# Nanobody variants against a bacterial nicotinamidase-related amidase

The target is a bacterial nicotinamidase-related amidase: MRKALLVLDLINDLVHEDGSVGKDGFYEQAQERGTVAHTAQAIEYCRKVDIPVIYVIVGFSPGYPEWSERSKLFRHVPSKQQVLLGTWATQVHEELRPLPSEVIITKNRIDPFYNTNLETVLRSMEIDTLYLCGVSTEFVVLGTVMSGHDRGYTVRPLVDCISSSDAHSHECAMTIIEKLADVYSLEQLTLEEGVKL

The starting nanobody, numbered sequentially: EVQLVESGGRLVRTGGSLRLSCAASGFIDRIRISGWFRQAPGKEREVVAAINNGTGKTTHASFVKGRFTISRDNAKNTVYLQMNSLKPEDTAVYYCAALGRIDLRGRGKKDYWGQGTQVTVSS

The two are predicted to dock like this:
Amino acid sequence: MRKALLVLDLINDLVHEDGSVGKDGFYEQAQERGTVAHTAQAIEYCRKVDIPVIYVIVGFSPGYPEWSERSKLFRHVPSKQQVLLGTWATQVHEELRPLPSEVIITKNRIDPFYNTNLETVLRSMEIDTLYLCGVSTEFVVLGTVMSGHDRGYTVRPLVDCISSSDAHSHECAMTIIEKLADVYSLEQLTLEEGVKL
Amino acid sequence: EVQLVESGGRLVRTGGSLRLSCAASGFIDRIRISGWFRQAPGKEREVVAAINNGTGKTTHASFVKGRFTISRDNAKNTVYLQMNSLKPEDTAVYYCAALGRIDLRGRGKKDYWGQGTQVTVSS
């Protein structure tokens, strides 16, 4: 059984104090739940036991050619100049800094599998089990649970490493997620993978 | 609720053997991982061994590898720690723990602990 840690959309625009998207509750909720700090621990643990860490970032190129005006979620992204690739906004949070050898996947939608090379990378590494960290619970995390489930992955969201823009959305999404995936804590990750042993 | 009762802790000589038992009762179908932890006076609690109740996969701390073995009797809902080649530094209170499904609505505990059993290894 081969495992990977997916670090989903933990980029400055969403989770940094100065991030544009983060001002809509994502920064506050990530701070309250310790999302970034707990994800840093998950990354450290996975590296220690040779579990690949794969980063996924969301963003758009200059001029927003990948953007769709039909998307309610992304409707105001171009006018607010949010999540512009090649800028600080789409860099992974500094506390979660990728190693040069670690893969970074760029996506333009919610689902990290949609029109990305994520599954090509996972198949090449013979990964069948996905631990999930990231924001938001109700979008990229839930979306990855559903897409991963249908693609035949065992999916294990790390409850300590995920958050939303608000507690209610987080709780609702977790209710649905639990129907499709076994939710793990950081402690359960360490015991399951033998990190501190 | 899950209730855990440890037994088997006692005084043994260096080089001796001891088996600890942890009987689980209550809503045991919710237990994902069972484990043994220990705490010596003035030290932090540390994991000794763990077993996944579904798959049977075991992990052991490096400081007990080859000497201690965790196992499970599914019929008795009991987890064991077989302790061989005991050393004075193994002296501690040993705790059984069960980590269950995460309650996503905040209903009650997800980690259950026994009250501990004292193991003392004399020179």

All structures and binding effects here are computed, and experiments would be needed to confirm them.

## CDR3 and the surface around target V183

The first mutant was R101N/I102P/L104F. Binder R101 had grazed target E178, I102 lay against target V159 and V183, and L104 against target M174 and E178. The set was predicted to be tolerated, without a gain, so the start remained the working design. N101 had no steady partner, P102 added target S185, and F104 shifted to target E171 and T175, suggesting an adaptable loop.

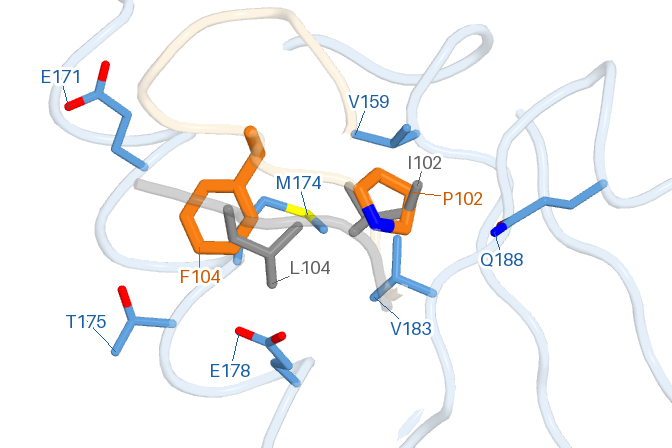
I102P/L104F near target V159, M174 and V183, with old side chains gray, new ones orange and target residues blue. The close-ups each come from a single predicted structure, whose polar contacts are dashed; the text counts only contacts that most of the models share.

## CDR1, CDR2 and the target's C-terminal region

R32D replaced an arginine that formed a salt bridge with target D182, rested on Y184 and hydrogen-bonded to Q188 and the V183 backbone. It was predicted to be severely damaging, and no reliable pose emerged. Aspartate probably could not reach those partners, and would be repelled by D182.

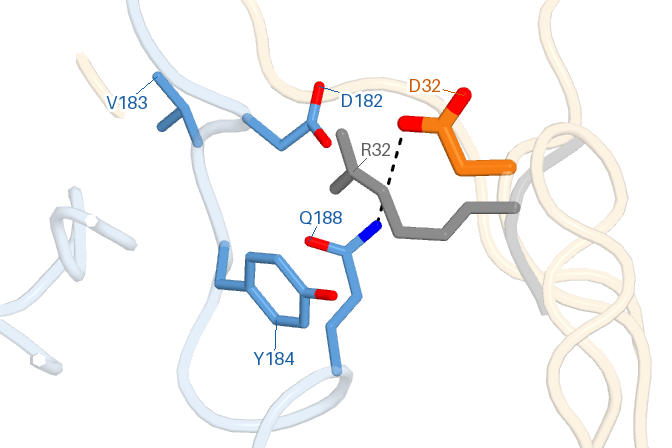
R32D beside target D182, V183, Y184 and Q188.

I33L altered a side chain nestled against target Q188, L191 and E192. The mutant came out far behind in the prediction and could not be placed with confidence. Since leucine is similarly hydrophobic, the shape of the side chain likely mattered.

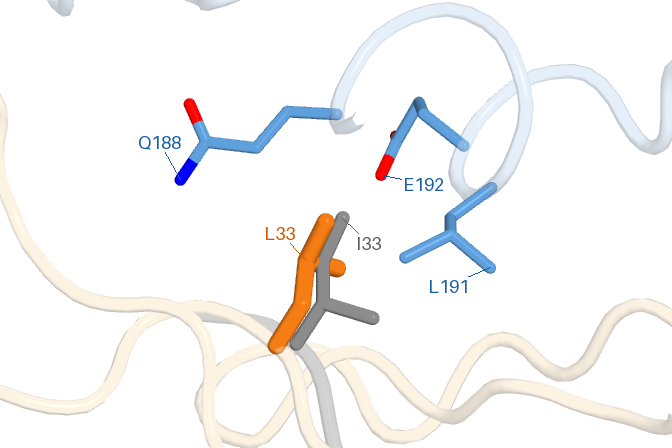
I33L with target Q188, L191 and E192.

N52H/T59I changed two polar residues: N52 hydrogen-bonded to target E192, while T59 bonded to the target's L191 backbone and touched G194. The pair underperformed badly in silico, leaving the binding mode uncertain. Isoleucine lacks threonine's hydroxyl, though the bulkier histidine could also have been responsible.

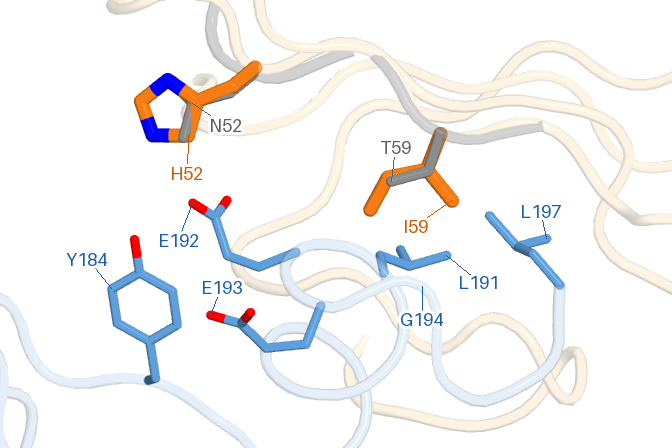
N52H/T59I overlaid on the working design's pose, near target L191, E192 and G194.

R32Y/N52A/R105S edited the arginine at target D182, the asparagine at target E192 and an arginine that only brushed target T175. This was predicted to weaken binding greatly. No convincing complex formed, plausibly because polar contacts were removed from two loops together.

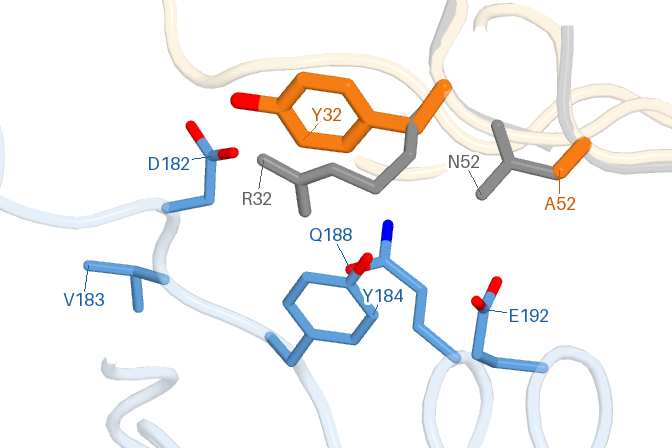
R32Y/N52A overlaid on the working design's pose, near target D182, Y184 and E192.

R32Y/R105D changed the same two arginines while leaving N52 in place. It too fell far behind in the prediction, without a dependable pose. Losing R32's network seemed the likelier cause, although D105 also brought negative charge toward an acidic surface.

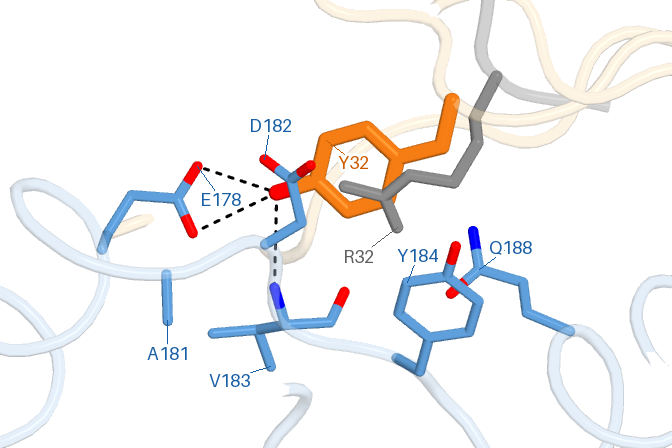
R32Y among target D182, V183, Y184 and Q188.

## The loops around target E187 and Q188

N52S/G100D/I102L involved N52's bond to target E192, G100's backbone bond to target Q188 and I102's contact with target V159 and V183. The combination was predicted to be very damaging, and its placement was unresolved. Aspartate may have crowded the space glycine left open, but that edit was never tested alone.

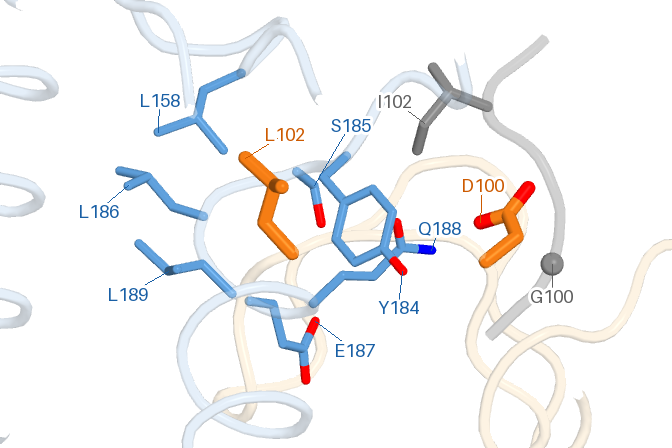
G100D/I102L overlaid on the working design's pose, near target S185, E187 and Q188.

D111R reversed a negative charge lying close to target E187. It outperformed the start in silico and became the working design. R111 lay against E187 and formed a salt bridge with it. Turning repulsion into attraction apparently outweighed a lost contact between binder F37 and target L191.

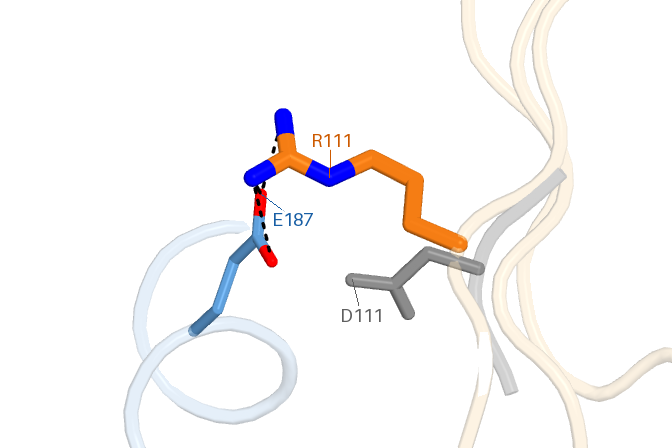
D111R next to target E187.

R32K/I33T changed the arginine paired with target D182 and the isoleucine against target Q188 and L191. Predicted binding weakened sharply, with no trustworthy pose. Lysine keeps the charge but not arginine's spread of hydrogen-bond donors, and threonine keeps the branching with less hydrophobic surface. Either loss could have mattered.

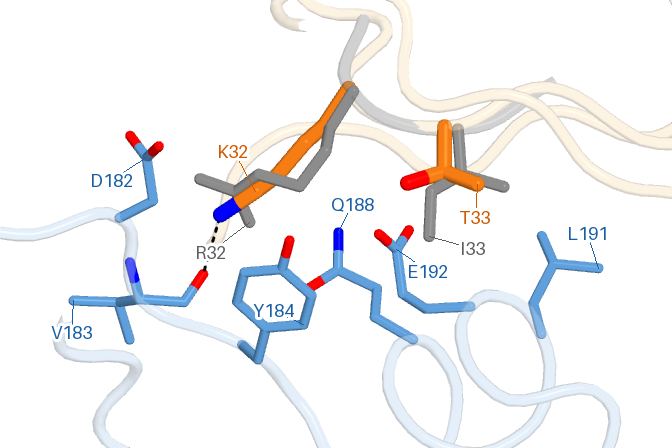
R32K/I33T near target D182, Q188 and L191.

## CDR2 charges and the CDR3 contact patch

In G54E/L104K, the glycine had no steady partner and the leucine touched target M174. The mutant came out ahead in the prediction, and both edits were kept. K104 touched target M174 and T175 and made a backbone hydrogen bond to E178, while binder R105 paired with target E171. These gains may have offset E54's unfavorable proximity to target D182 and several lost contacts, including R32's salt bridge.

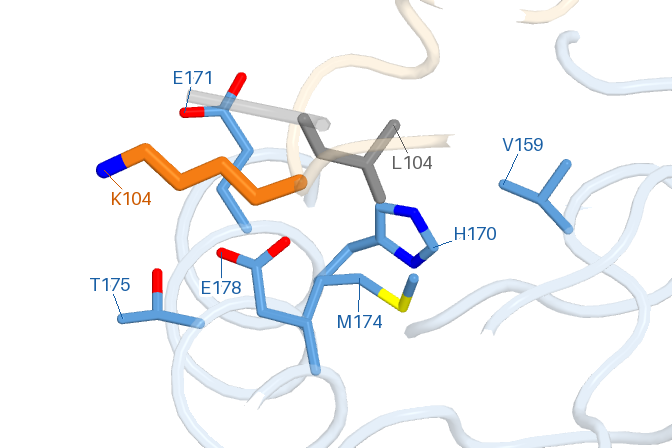
L104K alongside target M174, T175 and E178.

R32D/K57R/R105D came next. R32 still bonded to target V183 and Q188, K57 paired with target E193 near the like-charged K3, and R105 paired with target E171. The mutant underperformed heavily in silico and had no clear pose. R32D had been comparably harmful alone, so little could be inferred about the other edits.

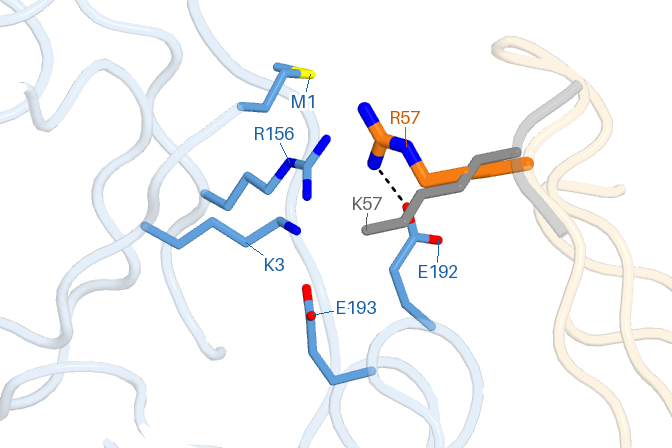
K57R near target K3, E192 and E193.

I102L/K104P changed an isoleucine now touching target V159, V183, Y184, S185 and Q188, and the lysine at target M174, T175 and E178. The prediction was about level, and the working design stayed. L102 kept most of its contacts, P104 rested on E178, and binder R32 regained its salt bridge, so gains and losses perhaps cancelled.

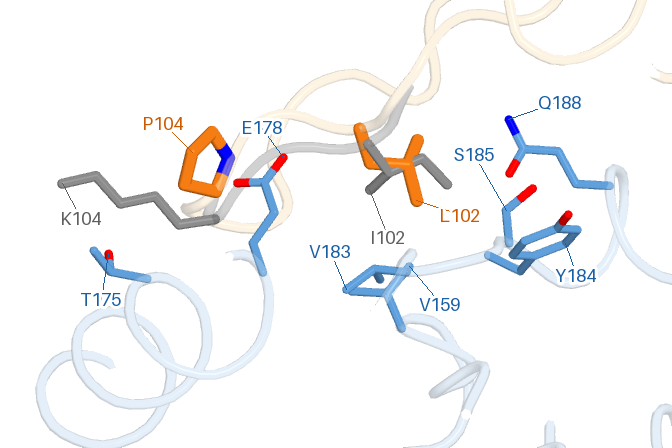
I102L/K104P with target V159, E178 and V183.

L99S/I102Y/K109H edited that isoleucine again, along with L99, which touched target E187, Q188 and L191, and K109, which touched target V159 and paired with D160. This was predicted to be advantageous and became the working design. S99 hydrogen-bonded to target Q188, and Y102 lay on target M174 and V183. H109 bonded to the target's V183 backbone and contacted Y184, S185 and Q188, covering much of I102's former patch. Binder R32 recovered its salt bridge, while K104 lost its previous contacts. The benefit probably came from the loop repacking as a whole.

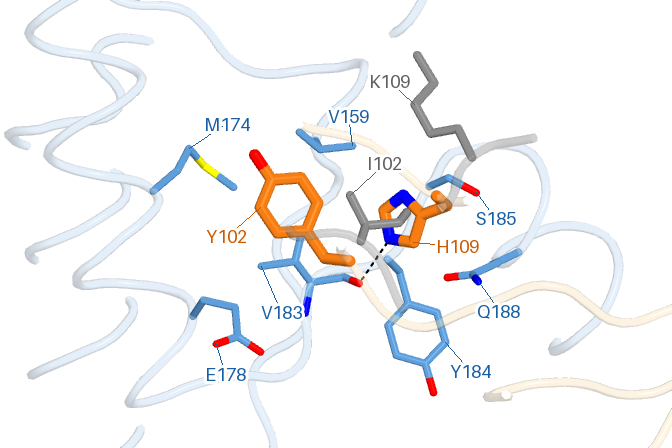
I102Y/K109H near target M174, V183, Y184 and S185.

H109D then replaced the histidine bonded to target V183. In silico it underperformed by a wide margin, with no credible pose. A charged aspartate cannot donate a side-chain hydrogen bond and offers less packing surface, which likely explained the drop.

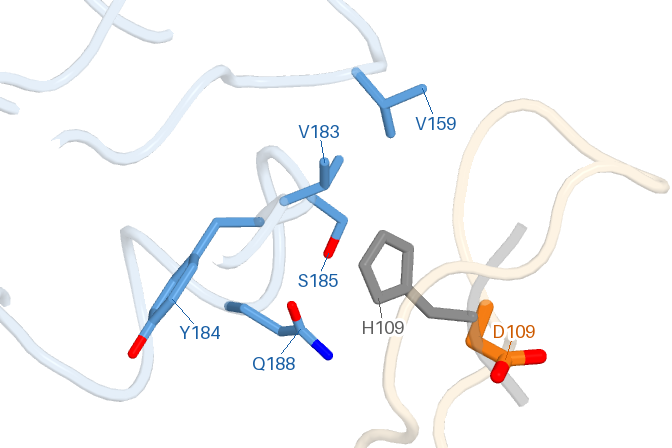
H109D beside target V183, Y184, S185 and Q188.

## Around target L191 and the C-terminal tail

I33H/R107K changed the isoleucine on target Q188 and L191 and an arginine salt-bridged to target E171. The pair was predicted to weaken binding substantially. H33 kept those contacts, added target Y184 and bonded to E192, whereas K107 had no steady partner and binder N52 lost a bond to target Y184. A poorer fit at position 33, the missing salt bridge, or both may have outweighed the additions.

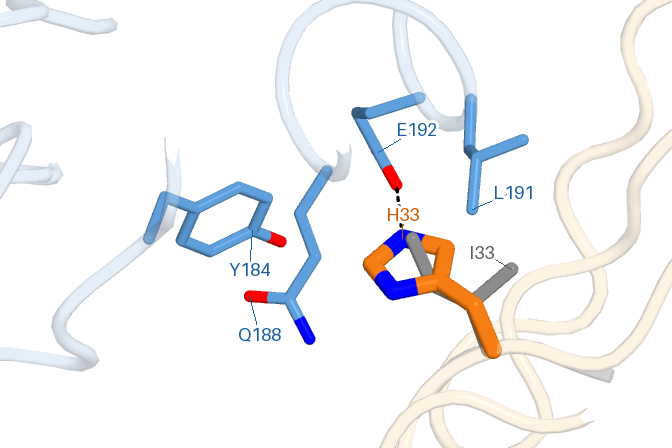
I33H among target Y184, Q188, L191 and E192.

K57R/T59I/S99T altered K57's links to target E192 and E193, T59's bond to the target's L191 backbone and S99's bond to target Q188. It finished far behind in the prediction, lacking a well-defined pose. The missing hydroxyl at position 59 was again a suspect, though not an isolated one.

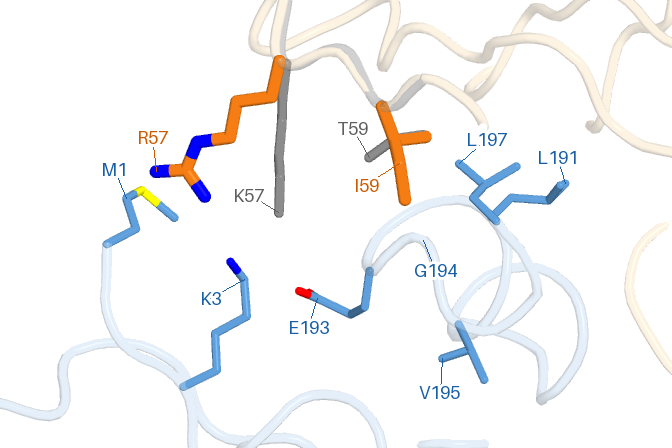
K57R/T59I overlaid on the working design's pose, near target K3, L191 and E193.

T59N/R107Q edited the threonine at target L191 and G194 and the arginine paired with target E171. The mutant underperformed in silico, though less severely. N59 preserved threonine's contacts, and Q107 hydrogen-bonded to E171. The cost plausibly came from giving up the charge pair and the contacts of binder V47 and A61 with target L197.

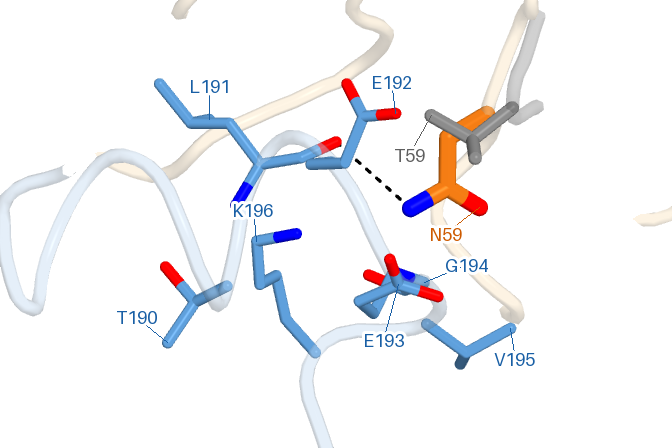
T59N near target L191 and G194.

E54N/K57R/T59F changed the glutamate near target D182, the lysine at target E192 and E193, and the threonine at target L191. It was predicted to be highly damaging, and no pose was reliable. Any relief of repulsion was probably overwhelmed by the larger side chains at positions 57 and 59.

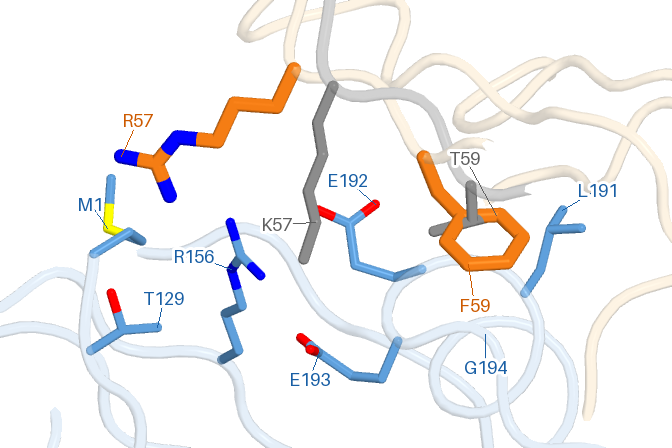
K57R/T59F near target L191, E192, E193 and G194.

## The whole interface

The best design carried G54E/L99S/I102Y/L104K/K109H/D111R and came out far ahead of the start, with a confidently predicted interface: EVQLVESGGRLVRTGGSLRLSCAASGFIDRIRISGWFRQAPGKEREVVAAINNETGKTTHASFVKGRFTISRDNAKNTVYLQMNSLKPEDTAVYYCAASGRYDKRGRGHKRYWGQGTQVTVSS

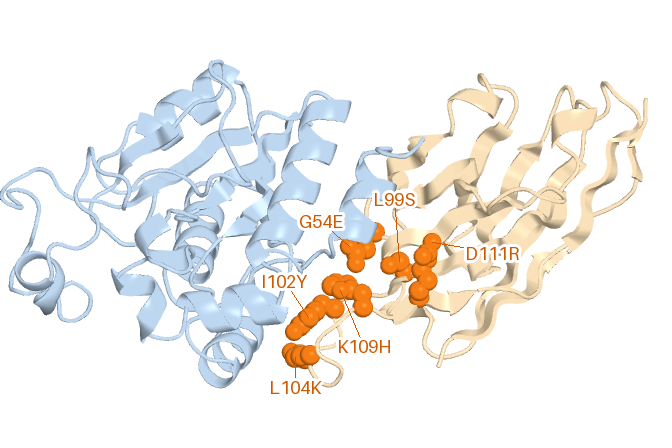
The final complex, with the target pale blue, the binder pale orange and side chains that differ from the start as orange spheres.

The predictions favored a binder that grips the target from D182 through its C-terminal tail. In CDR1, that meant arginine at 32 for its reach and hydrogen bonds, and isoleucine at 33 against target L191. In CDR2, they favored keeping N52, K57 and T59 as polar partners for target L191 to E193, although these were only edited in combinations. Binder framework residues V47, A50 and A61 supplied hydrophobic contact with target L191 and L197.

In CDR3, the preferred design set positive side chains against target glutamates: R111 with E187, K104 with E178 and R107 with E171. It also had small residues at 99 and 100 beside target Q188, and a histidine at 109 bonded to the target backbone, while position 102 accepted several nonpolar or aromatic shapes. The predictions argued against aspartate at binder positions 32, 109 and 111, against reshaping I33 even to leucine and, less certainly, against bulky hydrophobic residues at 59.